Side-chain changes in a minibinder for a Streptomyces gamma-butyrolactone-binding protein

The starting design is a 65-residue minibinder that lays two helices against a largely helical site on its target, the Streptomyces gamma-butyrolactone-binding protein.

Target sequence: MAMQPRAVRTRQDLIRSAAVVFERAGFADASIAAISSGAGVSNGALHFHFRNKQALGEAVELAASQTLVHVTGRVPLRHPSPLQLLVDTSQVLAECLLHDPVLRAGFSLASDATWQGRINLWEEWQDWVQLMLIVARERDMLTPHVVVEEAVLAITSIVAGFEVLSRIGGEWTSRSAVTGFWRLMLPQLAGPETAAALLPEGTDCPLSAQDWDMAETCGAA

Starting design: DEIKEEIKAMLEFLKRLMSKANDSDDDDDDNEKTIKILRRIQNRLERFLKIEDDDDDDDDDDDDK

In silico complex, binder last:
Amino acid sequence: MAMQPRAVRTRQDLIRSAAVVFERAGFADASIAAISSGAGVSNGALHFHFRNKQALGEAVELAASQTLVHVTGRVPLRHPSPLQLLVDTSQVLAECLLHDPVLRAGFSLASDATWQGRINLWEEWQDWVQLMLIVARERDMLTPHVVVEEAVLAITSIVAGFEVLSRIGGEWTSRSAVTGFWRLMLPQLAGPETAAALLPEGTDCPLSAQDWDMAETCGAA
Amino acid sequence: DEIKEEIKAMLEFLKRLMSKANDSDDDDDDNEKTIKILRRIQNRLERFLKIEDDDDDDDDDDDDK
């Protein structure tokens, strides 16, 4: 049954507020009162949409997972370079983490010991990284000495490291930081000649605030 | 829209990759791990398309006109 437009906006405001509170306090210490206050509604209005804190966490996870599918769903099979697509999606993901608290909270919940959910955002990102490396190997783009499992862990960890470090401020999820990682990593994956043809800063990816703002991403979820 | 078409193309690609892994005469652990990962991705993409279709099928606002 479809919800009315005002109820949809209130529900999305609650999910966004829950994400902020979960990231700030952790799941166990998050309070319903803080979440409802952050969304500008009463506790009663919150409970109209969500039975309890567990339901809010599940909604945050699902919304974050839908955002991640949007980021990784830009991997067209017709594109000649799975390694370039992997660079491009990692740049987009890092930028989304700067501006999307629901996405950040989804990743934070996945590593929160007090949270038990059905979705693991780290596993979802890791699976996409592994898919791109499987395709790259199939297309003979990887050097023979690459250990795919080690590469998957390293590439997956860049998102985790930048997310954690961004909490102390600075340019930890900046385009230049992600570019520096790929500048070092691509020659290890593909060798120097193939890596020279790749753009560690990403290709013409629409990273403007308009293209990746929270409202557009949340609407897709 | 464009994202849905790309996801559908990815689902067809995943089916091809899983078929190749299943047709291998090797009972290699790497093939089994690959099939697991491809199926997890397939399930996530199918869930995404189902949720998007449910959002598109909300027609009750048209009946209020």
């Amino acid at each position: 049954m479809a919800m009315q437009p005002r109820a949809v906006r209130t529900r999305q405001d609650l999910i966004r507020s829950a994400a902020v509170v979960f990231e700030r306090a952790g799941f166990a210490d998050a309070s319903i009162a803080a979440i409802s206050s952050g969304a500008g509604v009463s506790n009663g209005a919150l409970h109209f949409h969500f039975r309890n804190k567990q339901a809010l966490g599940e909604a945050v996870e699902l919304a974050a997972s839908q955002t991640l599918v949007h980021v990784t769903g830009r991997v067209p099979l017709r594109h000649p370079s799975p390694l370039q697509l992997l660079v491009d999606t990692s740049q987009v993901l890092a930028e989304c983490l700067l501006h999307d608290p629901v996405l950040r909270a989804g990743f934070s919940l996945a590593s929160d010991a007090t949270w038990q959910g059905r979705i693991n955002l780290w596993e979802e990102w890791q699976d996409w990284v592994q898919l791109m490396l499987i395709v790259a190997r199939e297309r003979d783009m990887l050097t023979p000495h690459v250990v795919v499992e080690e590469a998957v862990l390293a590439i997956t960890s860049i998102v985790a490291g930048f997310e954690v470090l961004s909490r102390i401020g600075g340019e930890w999820t900046s385009r230049s930081a992600v570019t520096g990682f790929w500048r070092l990593m691509l020659p290890q994956l593909a060798g120097p000649e193939t890596a020279a043809a790749l753009l560690p800063e990403g290709t013409d990816c629409p990273l403007s605030a308009q293209d990746w703002d929270m409202a557009e991403t949340c609407g897709a979820a | 829209d464009e994202i849905k078409e790309e996801i559908k193309a990815m689902l067809e690609f995943l089916k091809r990759l899983m078929s190749k892994a299943n047709d291998s005469d090797d009972d290699d652990d790497d093939n089994e791990k690959t099939i697991k990962i491809l199926r997890r991705i397939q399930n996530r993409l199918e869930r995404f398309l189902k949720i998007e279709d449910d959002d598109d099928d909300d027609d009750d606002d048209d009946d209020d006109k």

Binder helix 1 runs from target H70 across V75, L77 and L131 to E138. Helix 2 spans target I134, the acidic patch of E123, E124 and D127, and the stretch from L62 to H70. All structures and binding outcomes here are computed, and none is measured. Each candidate is built on the best design so far, called the working design, and compared with it. Changed positions always belong to the binder.

Candidate 1 changes R to W at position 40 and D to Y at position 60, both in helix 2. R40 lies against target E123 and forms a salt bridge with D127; D60 has no stable contact. The variant's predicted affinity is far lower than the working design's. No reliable binding arrangement emerges. Losing a positive charge beside the acidic patch is a plausible cause, though Y60 may contribute.

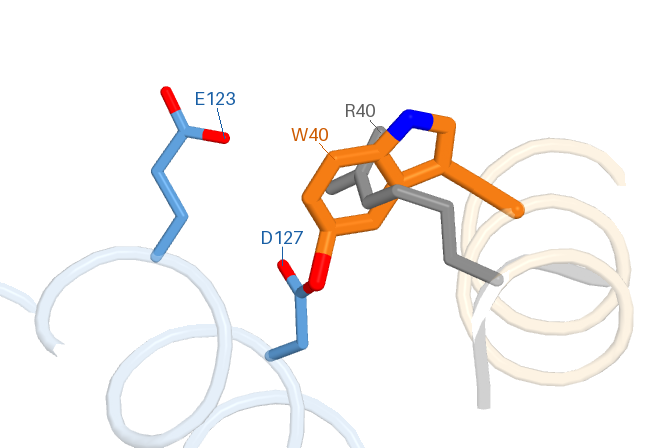
R to W at position 40 near target E123 and D127, with the old side chain gray, the new one orange and target residues blue. Throughout, dashed lines are the polar contacts of just the one model drawn; the text follows the consensus of the predictions, so the two can differ.

Candidate 2 changes L to G at position 14 and I to N at position 41. L14, in helix 1, rests on target L131, while I41, in helix 2, touches L131 and D127. Calculations indicate that the pair strongly disfavors complex formation. The binder cannot be placed with confidence. The changes probably strip nonpolar cover from target L131, and glycine may also weaken the helix.

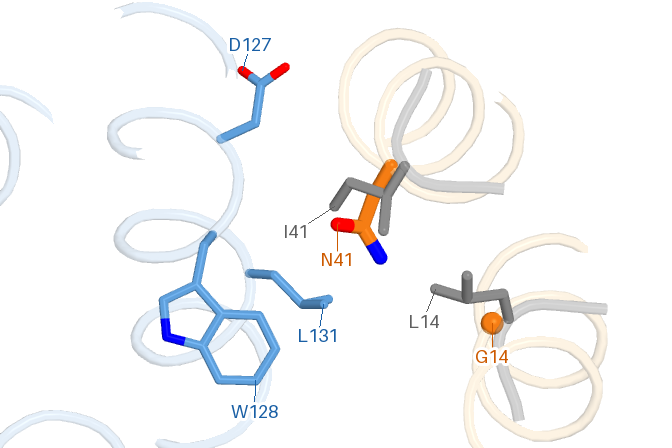
L to G at position 14 and I to N at position 41, with target D127, W128 and L131.

Candidate 3 changes I to L at position 3 and D to K at position 58. I3, near the start of helix 1, touches target H70; D58 has no lasting contact. Given these changes, the model expects essentially unaltered binding. L3 adds target G73 and R74, and binder L45 meets target V69, without evident benefit. K58 finds no steady partner.

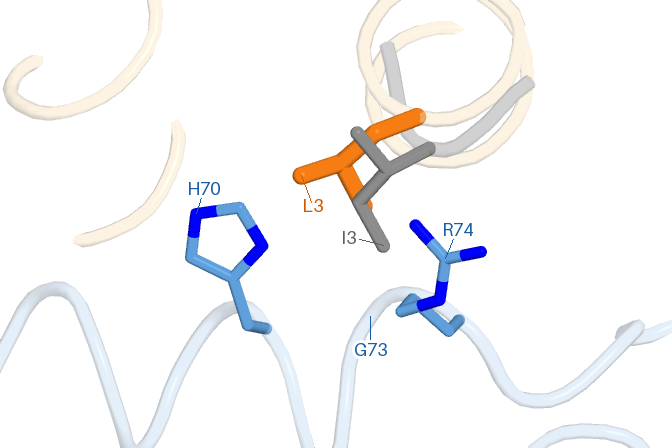
I to L at position 3, with target H70, G73 and R74.

Candidate 4 changes R to M at position 44 and F to H at position 48, both in helix 2. R44 forms salt bridges with target E123, E124 and D127, and F48 lies over Q66, V69 and H70. This binder is predicted to engage the target less tightly than the working design. M44 still touches E124 but cannot pair with its charge. H48 hydrogen-bonds to target S65 and leaves H70, and binder E6 loses its bridge to target R78. The lost salt bridges may matter, with too little gained in return, but neither change is isolated.

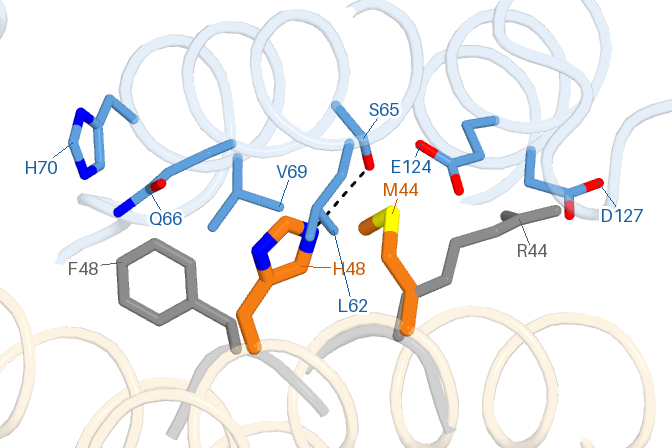
R to M at position 44 and F to H at position 48, with target residues including S65, Q66, V69, E124 and D127.

Candidate 5 changes I to F at position 3 and K to R at position 20, both in helix 1. I3 touches target H70, and K20 pairs with target E138. In simulations, the variant is predicted to bind more favorably, and it becomes the working design. F3 spreads over target V69, H70 and G73, while R20 keeps the salt bridge. Binder L45 now reaches target V69, and binder I51 reaches Q66. The broader ring or arginine's larger charged group could help; their shares are unknown.

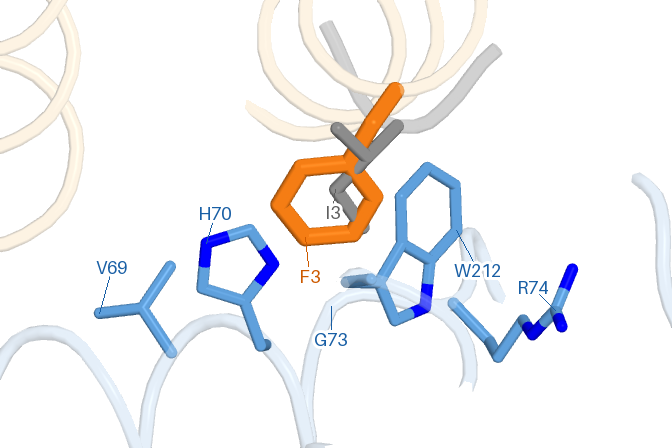
I to F at position 3, with target residues including V69, H70 and G73.

Candidate 6 changes M to H at position 10 and R to H at position 40. M10, in helix 1, nestles against target V75 and L131, and R40 bridges to target E123 and D127. Computed affinity falls far below that of the working design. The prediction settles on no dependable complex. Histidine is more polar than methionine and usually uncharged, so it may suit neither site. Both replacements of R40 accompany severe predicted losses, although each comes with another change.

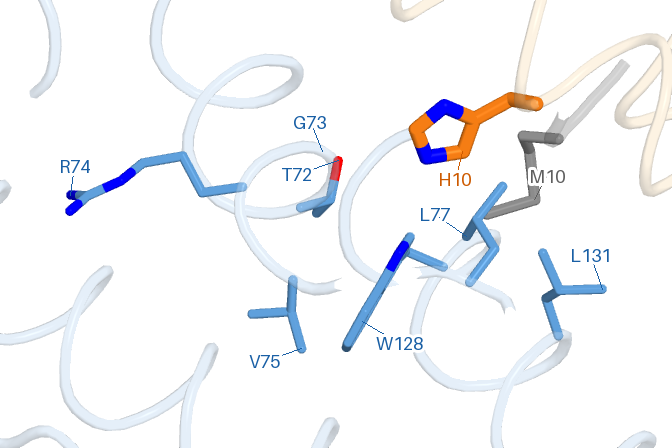
M to H at position 10, with target residues including V75, L77, W128 and L131.

Candidate 7 changes L to M at position 17, I to L at position 37 and R to Y at position 44. L17, in helix 1, only grazes target L131 and E138. In helix 2, I37 touches target D127 and Q130, and R44 bridges to the acidic patch. Calculations indicate that the set favors complex formation, and all three changes are carried forward. M17 settles on target L131 and V135, and L37 keeps its predecessor's partners. Y44 lies against E124 and D127 and hydrogen-bonds to D127. Position 44 can therefore do without a charge in this setting, perhaps because tyrosine's hydrogen bond or the packing of M17 compensates.

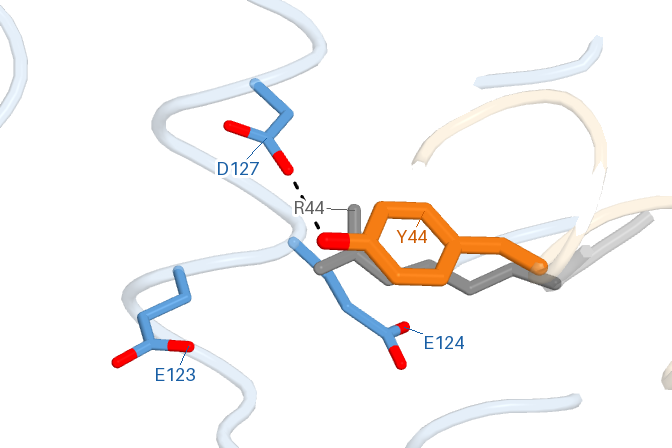
R to Y at position 44, with target E123, E124 and D127.

Candidate 8 changes L to Y at position 45 and F to G at position 48, both in helix 2. L45 just brushes target V69, while F48 covers Q66, V69 and H70. With this pair, the model expects improved binding, and the variant becomes the working design. Y45 lies on target V69 and T72 and hydrogen-bonds to W128 and to T72, including its backbone. The backbone of G48 hydrogen-bonds to target Q66. Binder Y44 leaves D127 to pack on target L68 and bond to the backbone of L68 and V69. Removing the phenyl ring may make room for the tyrosines, which offer both nonpolar surface and polar bonds, but neither change is tested alone.

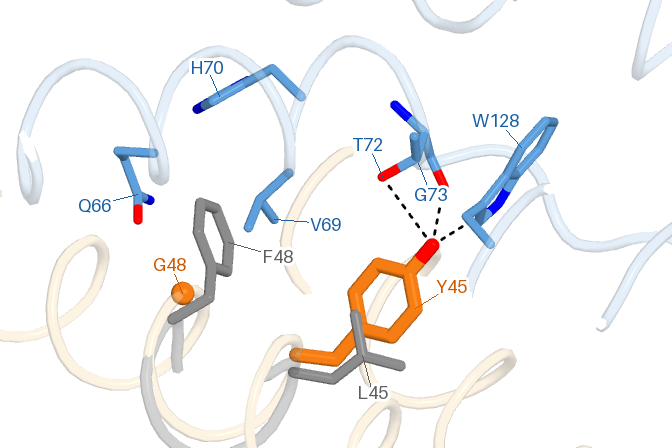
L to Y at position 45 and F to G at position 48, with target residues including Q66, V69, T72 and W128.

Candidate 9 changes A to G at position 9 and D to A at position 58. A9, in helix 1, skims target V75, and D58 has no stable partner. The binder is predicted to engage the target about as tightly as the working design. G9 remains marginal and A58 stays uninvolved, suggesting that neither position contributes much.

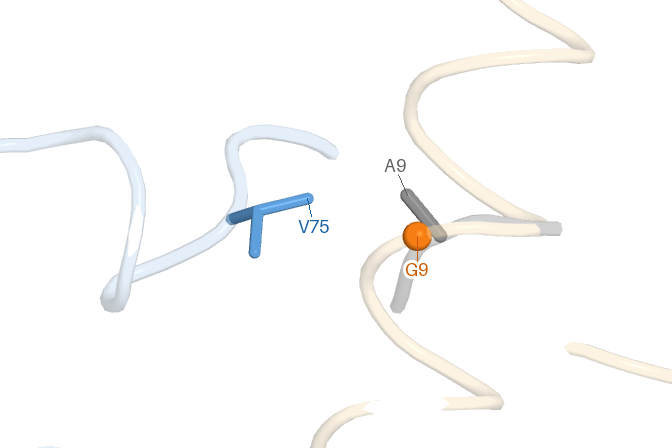
A to G at position 9, with target V75.

Candidate 10 changes I to L at position 7 and D to I at position 55. I7, in helix 1, now only grazes target V69 and G73; D55 has no lasting contact. In simulations, the variant is predicted to bind about as favorably as the working design. L7 rests more fully on V69 and I55 finds no partner. The extra packing is apparently too minor to matter.

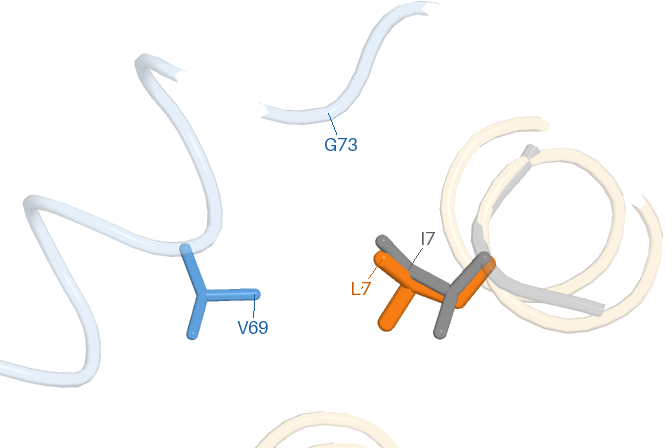
I to L at position 7, with target V69 and G73.

Candidate 11 changes E to D at position 6 and E to Q at position 52. E6, in helix 1, pairs with target R78, and E52, in helix 2, hydrogen-bonds to target Q66 and H70. Predicted affinity is about the same. D6 keeps the salt bridge and touches target V75, while Q52 retains the bond to H70 but not to Q66. These conservative changes seem to preserve enough of the local chemistry.

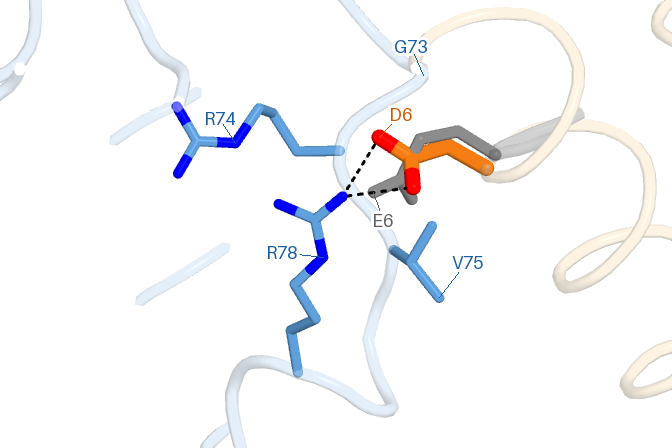
E to D at position 6, with target G73, R74, V75 and R78.

Candidate 12 changes F to M at position 13 and I to V at position 51. F13, in helix 1, lies on target P76, L77 and V135; I51, in helix 2, meets target L62 and Q66. Calculations indicate that the pair is roughly neutral toward complex formation. M13 gives up V135, V51 keeps the same partners, and binder A9 closes on target V75. Somewhat smaller nonpolar side chains appear adequate here.

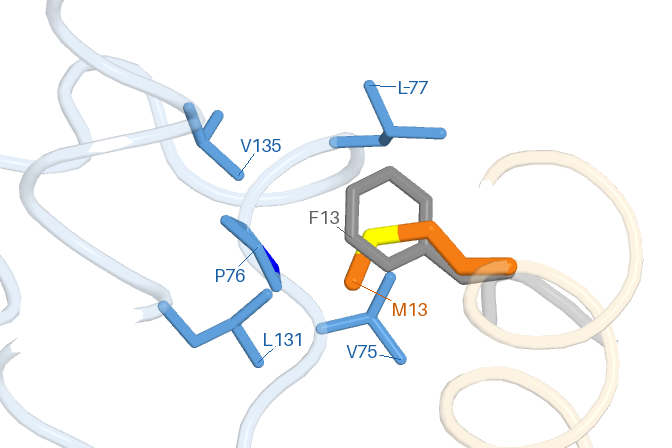
F to M at position 13, with target residues including P76, L77 and V135.

Candidate 13 changes E to Y at position 6 and L to I at position 14, both in helix 1. E6 bridges to target R78, and L14 touches target L131. The model expects nearly unaltered binding. Y6 only brushes target G73, and I14 has no steady contact. Both original contacts thus seem dispensable in this design, perhaps because binder M17 and I41 can still cover L131.

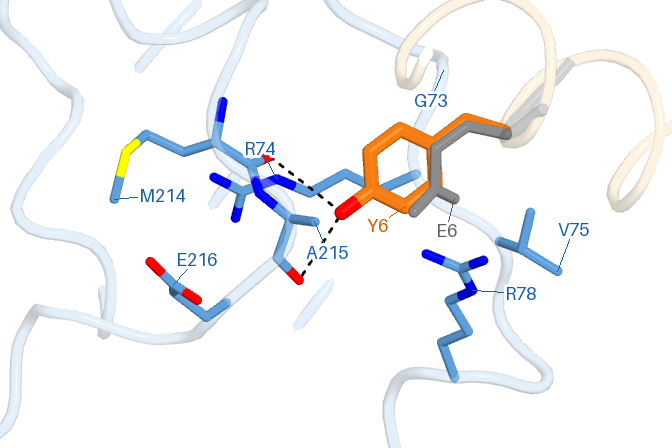
E to Y at position 6, with target residues including G73, V75 and R78.

Candidate 14 changes F to A at position 3 and E to N at position 6. F3 lies on target V69 and H70, and E6 pairs with target R78. This binder is predicted to hold the target about as tightly as the working design. A3 scarcely reaches target G73, whose backbone hydrogen-bonds to N6. Binder I7 and E52 now pack on target V69 and H70, respectively, while binder M10 and F13 lose contacts around target P76. This redistribution may offset the missing ring, which is evidently not essential here.

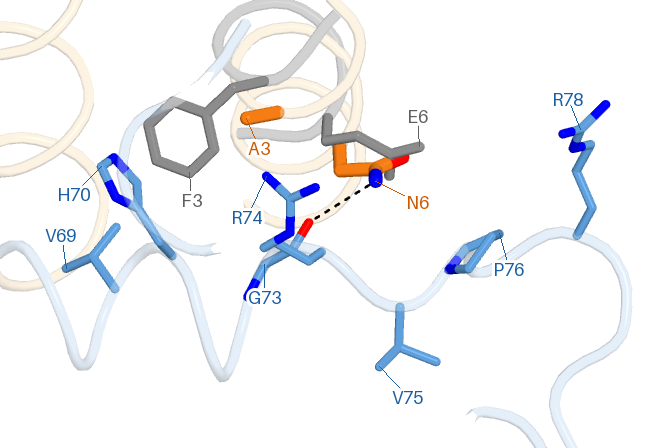
F to A at position 3 and E to N at position 6, with target residues including V69, H70, G73 and R78.

Candidate 15 changes E to D at position 2 and D to K at position 61. E2, in helix 1, grazes target A209, and D61, in the tail, has no stable contact. In simulations, the variant is expected to bind about as favorably as the working design. Neither new residue steadily touches the target, which probably explains the indifference.

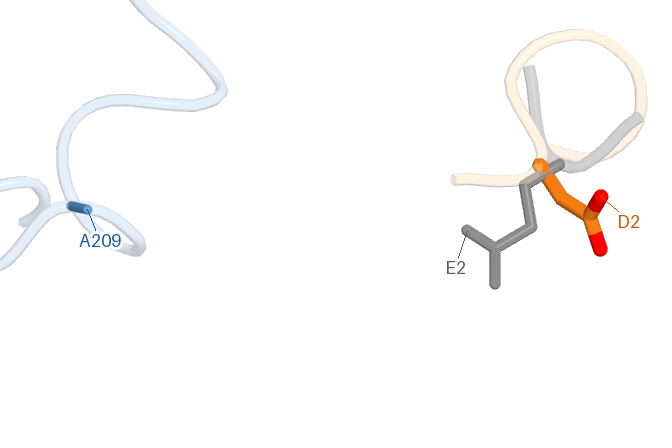
E to D at position 2, with target A209.

The best design is candidate 8, which combines F3, M17, R20, L37, Y44, Y45 and G48. Its modelled interface is confident, and it is predicted to bind far better than the starting design.

Final design: DEFKEEIKAMLEFLKRMMSRANDSDDDDDDNEKTIKLLRRIQNYYERGLKIEDDDDDDDDDDDDK

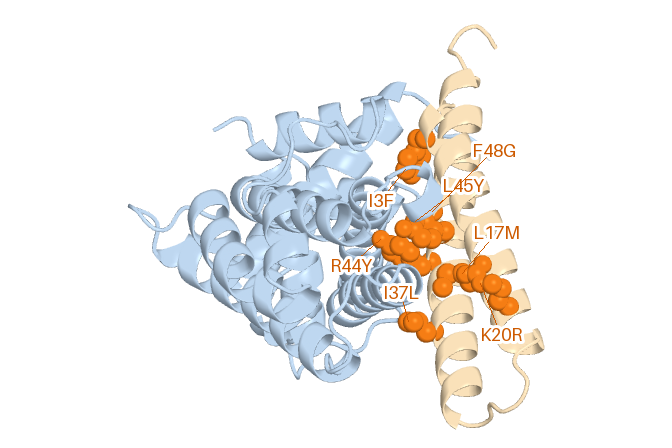
The final complex, with the target pale blue, the binder pale orange and side chains that differ from the start as orange spheres.

The predictions favor a binder with tyrosines at positions 44 and 45, packing and hydrogen-bonding around target L68, V69, T72 and W128, together with glycine at position 48 beside target Q66. They also favor nonpolar side chains at binder positions 10, 13, 17 and 41, covering target V75 to L77, L131 and V135, with L37 against target D127 and Q130. Binder arginines at positions 20, 40 and 47 match target E138, D127 and E124, respectively. Positions 3 and 6 and the acidic end of the binder tolerate varied changes without predicted gain in the final background. The combinations to avoid are those that remove R40, put histidine at position 10, pair G14 with N41, or pair M44 with H48. Because every candidate carries several changes, these preferences are firmer for the combinations than for any single residue.